# Mutating a minibinder against a DUF3127 protein

The target was a DUF3127 domain-containing protein from Flavobacteriaceae.

Target sequence: MDITGKLHSVGETKTFDSGFQVQEFYLDLTRFNQMTGEKYSNHARFKIFNEKCNPDQYKVGDIIKVGFSINGKSFAKDDGSVGFAQDLVAYKIDFVREGINQPESQEPIEEDHDDLPF

Starting binder: GEEEELRERPNSLGYVLYMNARAGNVEELKREVREIAEEMVRKYPEGRRFLRNFVLAVVKGPFLEEYMADDKKDAIQEVKDYLLSLVEELQ

Predicted starting complex, target first:
């Protein structure tokens, strides 16, 4: 699966003595309704294992395309309810363009229009 | 190389431990770790040495404590004991 968004933040890589490595980074997927100015705040956290891809090559605010999988496990808790562990696992990052550093989110616009309801 | 490939697989030993430790499912952890460990030993000439070194680092370090819940100390020890026994079994 792929998603395009604005690089929000990049965490430090944690390395264990086994050689296992974990890093986090966030995309800002915030959208704005161009007719009303309403803000729909939205962020995605990605995990990177063993340096499979490298978000440190980009600047905060850049528009990037992230290739990822949804990985998760459900489990039965002691009280009979269901627990869940889930990650968005990034395996690829492509540069799309340098972002305009504005408070609003950016969208890739190939064809405009965007607030057309019908 | 071989060690790099063993670390970078989508179903690497480290990732399987990570996800199952977070889930807290010790029996599933044992099953999935065994599958990976048996494949490593069968498929790679240095698989036994890599498995042993990986397991020793996990058992001696804070990995399981980092990802398993604080109230699961018995489960953490059970996983450590299993990993050590698995290494001995597959030597």
């Amino acid at each position: 699966m792929d998603i395009t968004g604005k690089l929000h933040s990049v965490g430090e890589t944690k390395t264990f003595d086994s050689g296992f490595q974990v890093q986090e980074f966030y995309l800002d997927l915030t959208r704005f309704n161009q007719m009303t100015g309403e803000k729909y705040s939205n962020h995605a956290r990605f995990k990177i294992f063993n340096e499979k891809c490298n978000p440190d090559q980009y600047k905060v605010g850049d528009i990037i395309k992230v290739g990822f999988s949804i990985n998760g496990k459900s489990f039965a808790k002691d009280d009979g309810s269901v627990g869940f562990a889930q990650d968005l696992v990034a395996y690829k990052i492509d540069f799309v363009r340098e972002g305009i550093n504005q408070p609003e989110s950016q969208e890739p616009i190939e064809e405009d229009h965007d607030d057309l309801p019908f | 190389g071989e060690e790099e490939e063993l670390r970078e697989r989508p179903n690497s030993l480290g990732y399987v431990l990570y996800m199952n430790a977070r889930a807290g499912n010790v029996e599933e952890l044992k099953r999935e770790v065994r599958e990976i460990a048996e494949e490593m030993v069968r498929k790679y000439p240095e698989g036994r040495r890599f498995l042993r070194n990986f397991v020793l680092a996990v058992v001696k370090g804070p990995f399981l404590e980092e990802y398993m819940a604080d109230d699961k100390k018995d489960a953490i020890q059970e996983v450590k004991d299993y990993l050590l026994s698995l290494v001995e079994e597959l030597q």

All structures and binding effects here are computational predictions, with no experimental measurements behind them.

## Y15P, Y18D, F54Y and K72R

In the binder's first helix, Y15 touched the target's F49 and hydrogen-bonded to N71, while Y18 met the target's F20, F49, K47 and D87. Binder F54 touched target S18, and binder K72 paired with target D78.

Following these mutations, predicted binding was severely impaired, with no reliable docking. Losing aromatic rings and putting proline in a helix were plausible, unseparated causes.

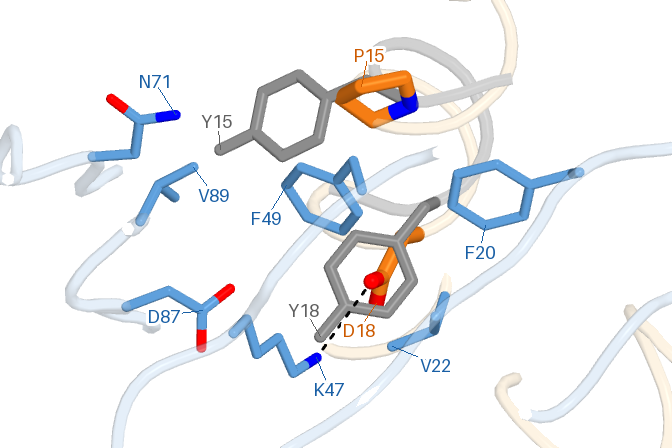
Y18D and Y15P near target F20, K47, F49, N71 and D87, with old side chains gray, new ones orange and target residues blue. In every panel, a dashed line is a polar contact in that particular model; only those that persist from model to model count as bonds in the text.

## F63Y

Binder F63, in helix 4, rested against the target's F16 and F20. There was reason to expect much weaker binding from F63Y, which could not be placed with confidence. The added hydroxyl probably suited this greasy site poorly.

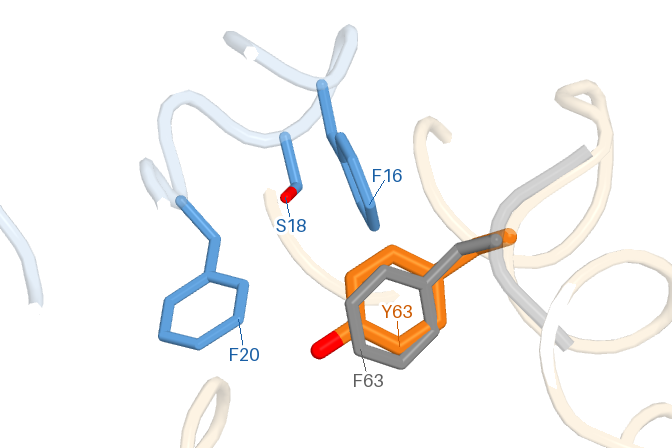
F63Y beside target F16, S18 and F20.

## R7K, R22E, V58A and D71Y

Binder R22, in helix 1, touched target A85 and formed a salt bridge with D87, despite the like-charged K47 nearby. Binder R7 hydrogen-bonded to the backbone of target N50, binder V58 grazed target S18, and binder D71 had no steady partner.

Against the running best, this variant was predicted to be far poorer, with no dependable pose. Glutamate facing target D87 may have repelled it, though the other mutations could have contributed.

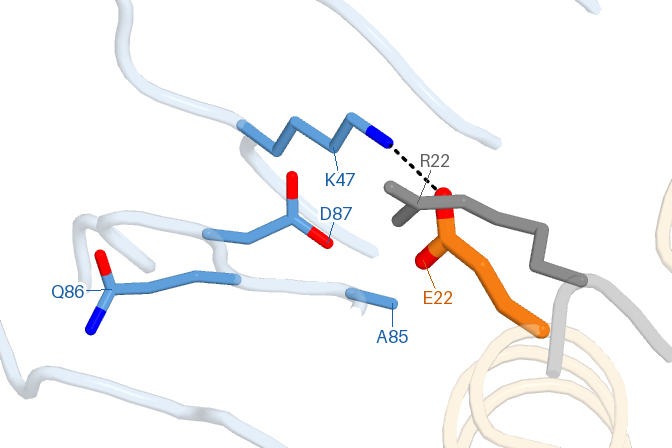
R22E near target K47, A85 and D87.

## E8R, R22L, E32R and F54G

Besides replacing R22 and F54, this variant changed binder E8, which brushed target N50 and K52, and binder E32, which paired with target K73.

The computed verdict was strongly affinity-reducing, and no convincing complex emerged. Lost charge pairing and a helix-loosening glycine were both suspects.

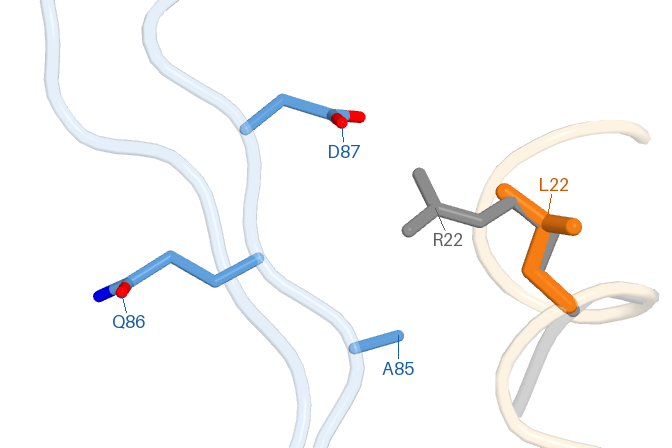
R22L overlaid on the earlier pose, near target A85, Q86 and D87.

## S12A, R22Q, G47A and P62D

Along with R22 went binder S12, which skimmed target N50, and binder G47 and P62, neither in steady contact.

For this variant, predicted binding strength shrank. Binder Q22 only grazed target D87, binder D62 brushed target K14 and F16, and neither alanine made steady contact. The missing salt bridge was a likely, though unisolated, cause.

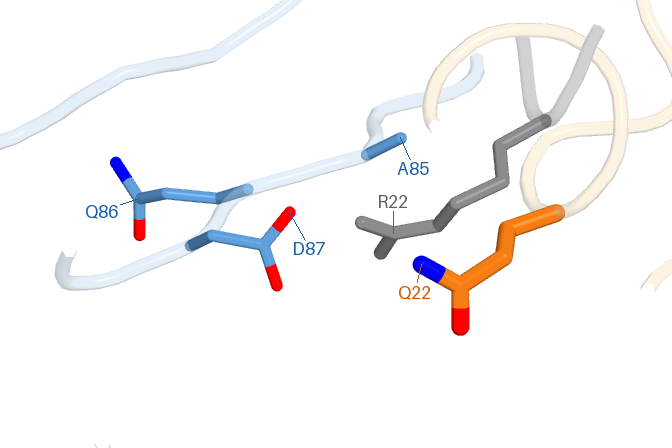
R22Q near target A85, Q86 and D87.

## G61D

Binder G61, in the loop before helix 4, had no steady target contact. Following G61D, modelled binding was essentially unchanged.

The aspartate touched target F16 and hydrogen-bonded to the backbone of D17, but the negative charge on D17 may have offset those gains. Elsewhere, a salt bridge from binder D71 to target K77 replaced that from binder K72 to target D78.

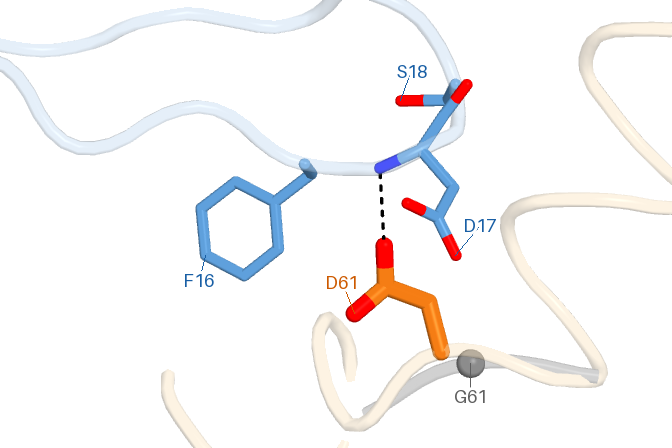
G61D beside target F16, D17 and S18.

## R7K, L13I, A23P and Y67F

Binder A23, ending helix 1, touched target F75, and binder Y67 lay against target F16. Binder R7 reached target N50, while binder L13 had no steady partner.

Binding was expected to be much weaker, and the docking was unreliable. Proline may have distorted the helix end, but it was not tested alone.

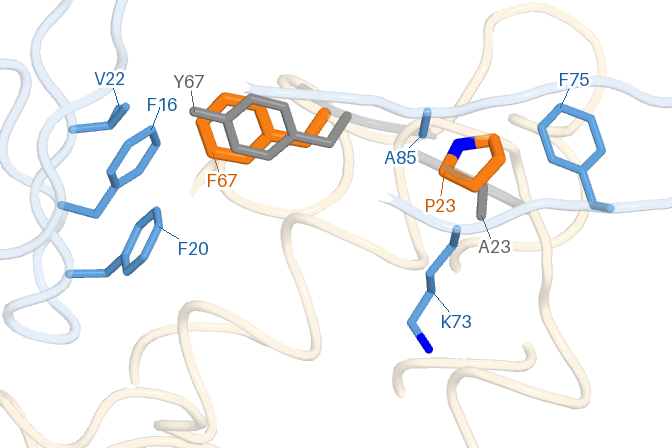
A23P and Y67F with target F16, F20, K73 and F75.

## A57N

Binder A57, in helix 3, sat against the target's D17 and S18. A57N was predicted to make a poorer binder. Asparagine kept the same neighbors, so the contacts did not explain the drop; perhaps the site was too snug for it.

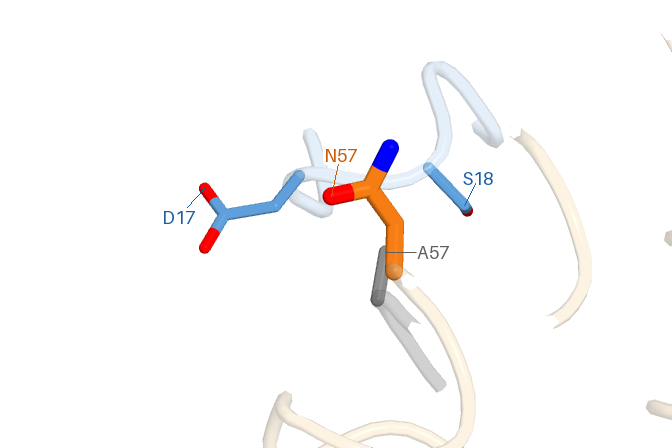
A57N beside target D17 and S18.

## Y67L

This mutation replaced the binder's helix 4 tyrosine next to target F16. It was computed to be roughly affinity-neutral.

Leucine made no steady target contact, while binder Y18 picked up target V22. The ring at position 67 seemed dispensable, and the starting design remained the running best.

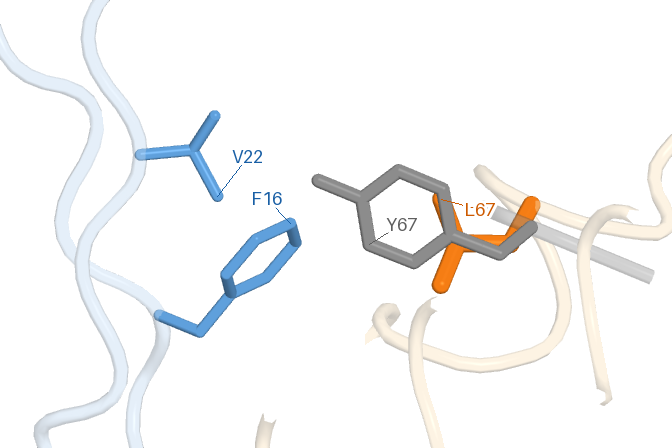
Y67L near target F16 and V22.

## Y15F, L51F, G61D and P62D

Binder Y15 touched target F49 and hydrogen-bonded to N71, whereas binder L51, G61 and P62 had no steady target contacts.

Predicted binding strength grew, and this variant became the running best. Binder F15 kept both neighbors without the hydrogen bond, and binder F51 made no steady contact. Binder D61 met target F16 and D17, and binder D62 formed a salt bridge with target K14. That pairing may have helped, but P62D had also appeared in a losing variant and G61D alone was neutral, so no single mutation earned the credit.

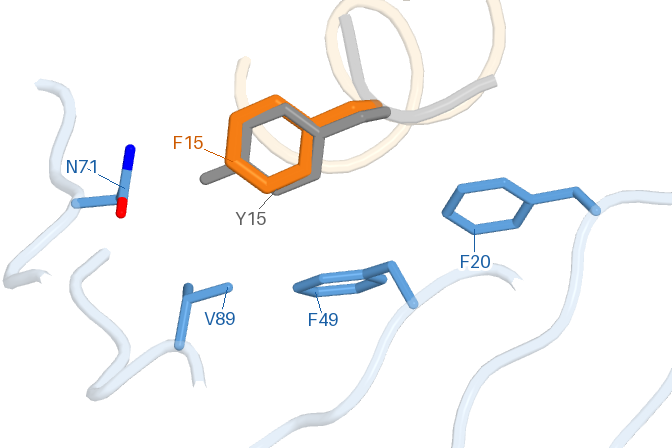
Y15F near target F20, F49 and N71.

## G24E

Binder G24, in the loop after helix 1, lightly touched target F75. Following G24E, predicted binding was badly impaired.

The pose shifted and glutamate found no steady partner. Binder M19, N25 and D71 lost target A85, F75 and K77, respectively. The turn probably needed a backbone shape that glycine adopts easily.

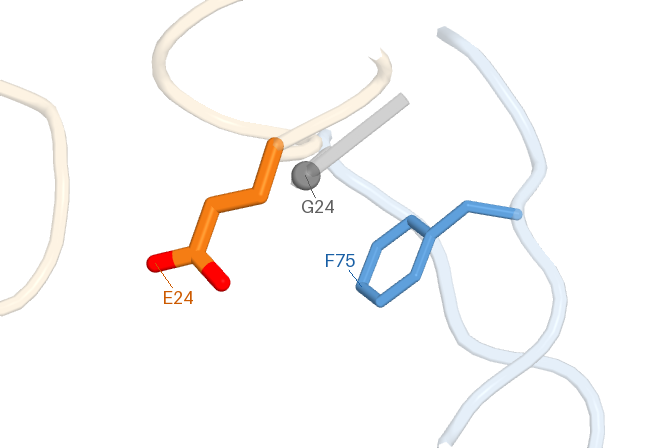
G24E near target F75.

## P10L

Binder P10, in helix 1, made no steady target contact. There was reason to expect stronger binding with P10L, and it was carried forward.

Leucine did not engage the target either, but binder N11 gained a hydrogen bond to target N50, and binder M19 moved from target N71 to G72. Removing proline may have regularized the helix and positioned its neighbors better.

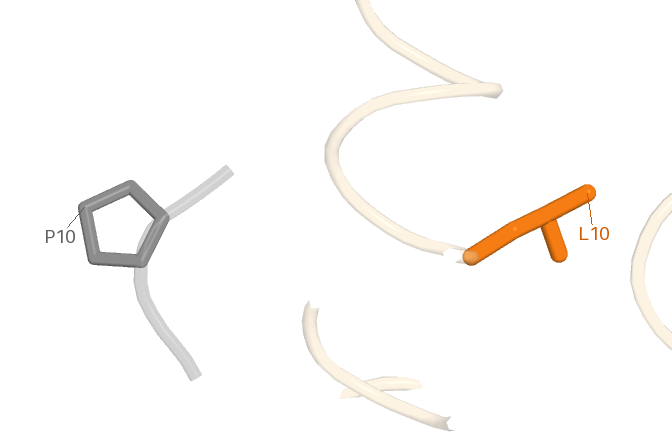
P10L, with no target residue close enough to draw.

## E46L

Binder E46, in helix 3, also lacked a steady target partner. E46L was predicted to give a better binder and joined the running best.

Leucine stayed off the interface, while binder A23, N25 and D71 gained target F84, F75 and K77, respectively. The effect appeared indirect, and the contacts did not reveal its mechanism.

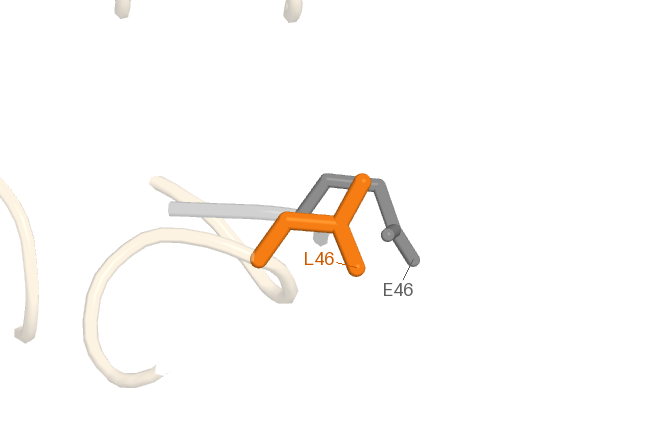
E46L, with no target residue within drawing range.

## R22V

Binder R22 still touched target A85 and paired with D87, now near the like-charged R45. R22V was computed to be strongly affinity-reducing.

Valine only skimmed target A85, the salt bridge vanished, and binder M19 and A23 lost some of their contacts. This lone mutation supported what the earlier combinations had suggested: the position probably needed arginine's reach and positive charge.

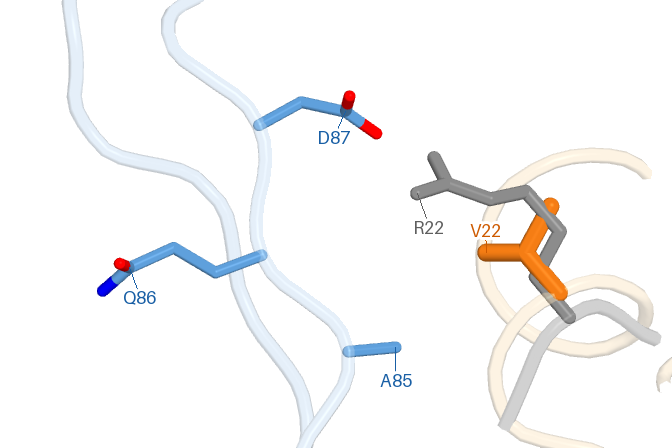
R22V near target A85, Q86 and D87.

## E28D

Binder E28, in helix 2, formed a salt bridge with target K73. With E28D, predicted binding strength held about level, and the mutation was not kept. The shorter aspartate still paired with that lysine, suggesting that charge mattered more than length.

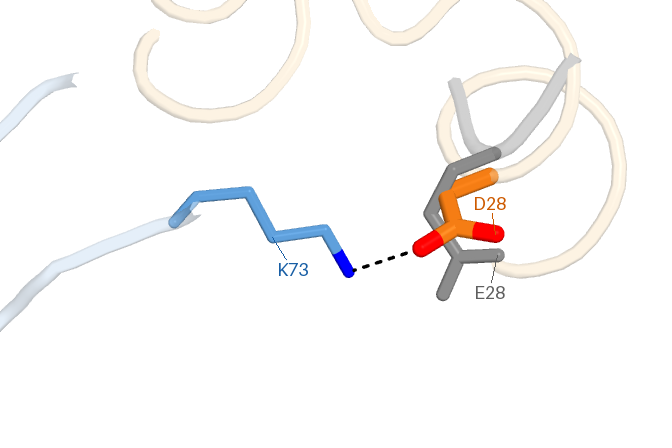
E28D beside target K73.

## G14Y, F15Y, A57I and F63Y

Binder G14 grazed target F20, and binder F15 touched target F49 and N71. Binder A57 met target D17 and S18, and binder F63 met target F16 and F20.

Following these mutations, modelled binding was severely impaired, with no trustworthy pose. F63Y had been similarly damaging alone and might have sufficed, though added bulk at positions 14 and 57 could also have hurt.

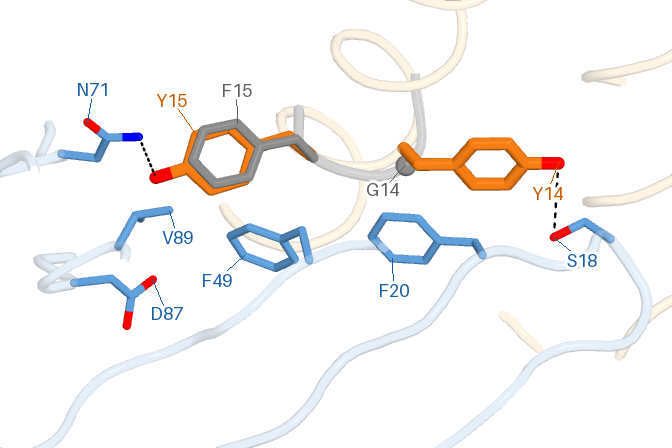
F15Y and G14Y near target S18, F20, F49 and N71.

## E28G, E32R, D62E and E66I

Binder E28 and E32 paired with target K73. Binder D62 and E66 paired with target K14, and E66 also touched target F16.

Binding was expected to be much weaker. Binder G28 and R32 made no steady contact, binder E62 merely brushed target F16, and binder I66 kept only its contact with that ring. Leaving both lysines without these partners was the likely cost, though their separate contributions were unknown.

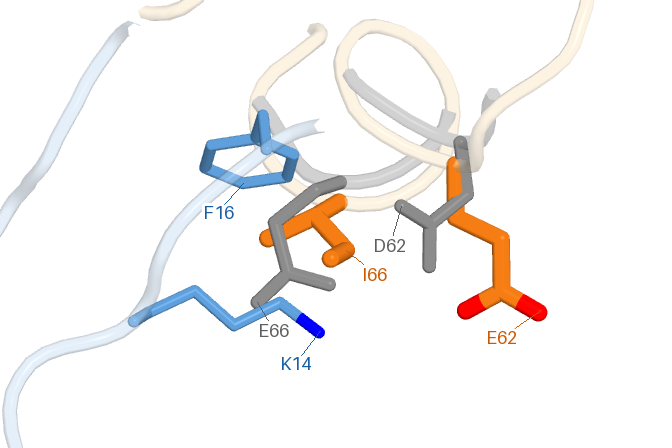
E66I and D62E near target K14 and F16.

## What the predictions favor

The best design carried P10L, Y15F, E46L, L51F, G61D and P62D. It was predicted to bind far better than the start, with a confidently modelled interface.

Final binder: GEEEELRERLNSLGFVLYMNARAGNVEELKREVREIAEEMVRKYPLGRRFFRNFVLAVVKDDFLEEYMADDKKDAIQEVKDYLLSLVEELQ

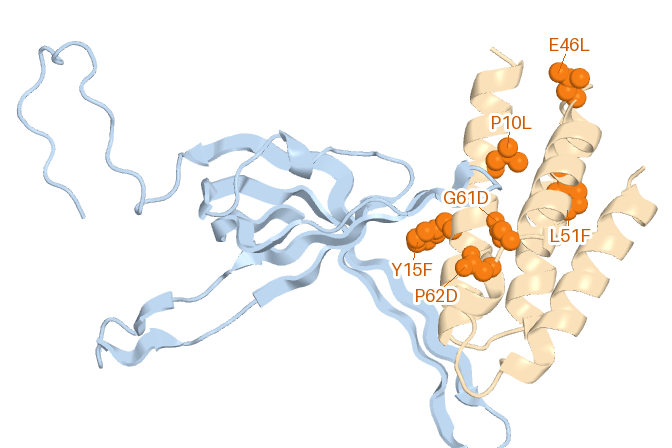
The final complex, with the target pale blue, the binder pale orange and changed side chains as orange spheres.

The predictions favor binder rings against the target's exposed phenylalanines: F15 and Y18 at target F49, and F63 at target F16 and F20. Position 63 prefers phenylalanine to tyrosine, while position 67 tolerates leucine.

Around these, they favor complementary charges: binder R22 for target D87, acids at binder 28 and 32 for target K73, and acids at binder 62 and 66 for target K14. The evidence is clearest for R22, since the acids were only removed in combinations.

They also favor glycine at binder 24, a small alanine at 57, and leucines at 10 and 46, which seem to help indirectly. The changes to avoid are replacing R22, adding a hydroxyl at 63, stripping the acids that face the target's lysines and, more tentatively, putting proline in the first helix.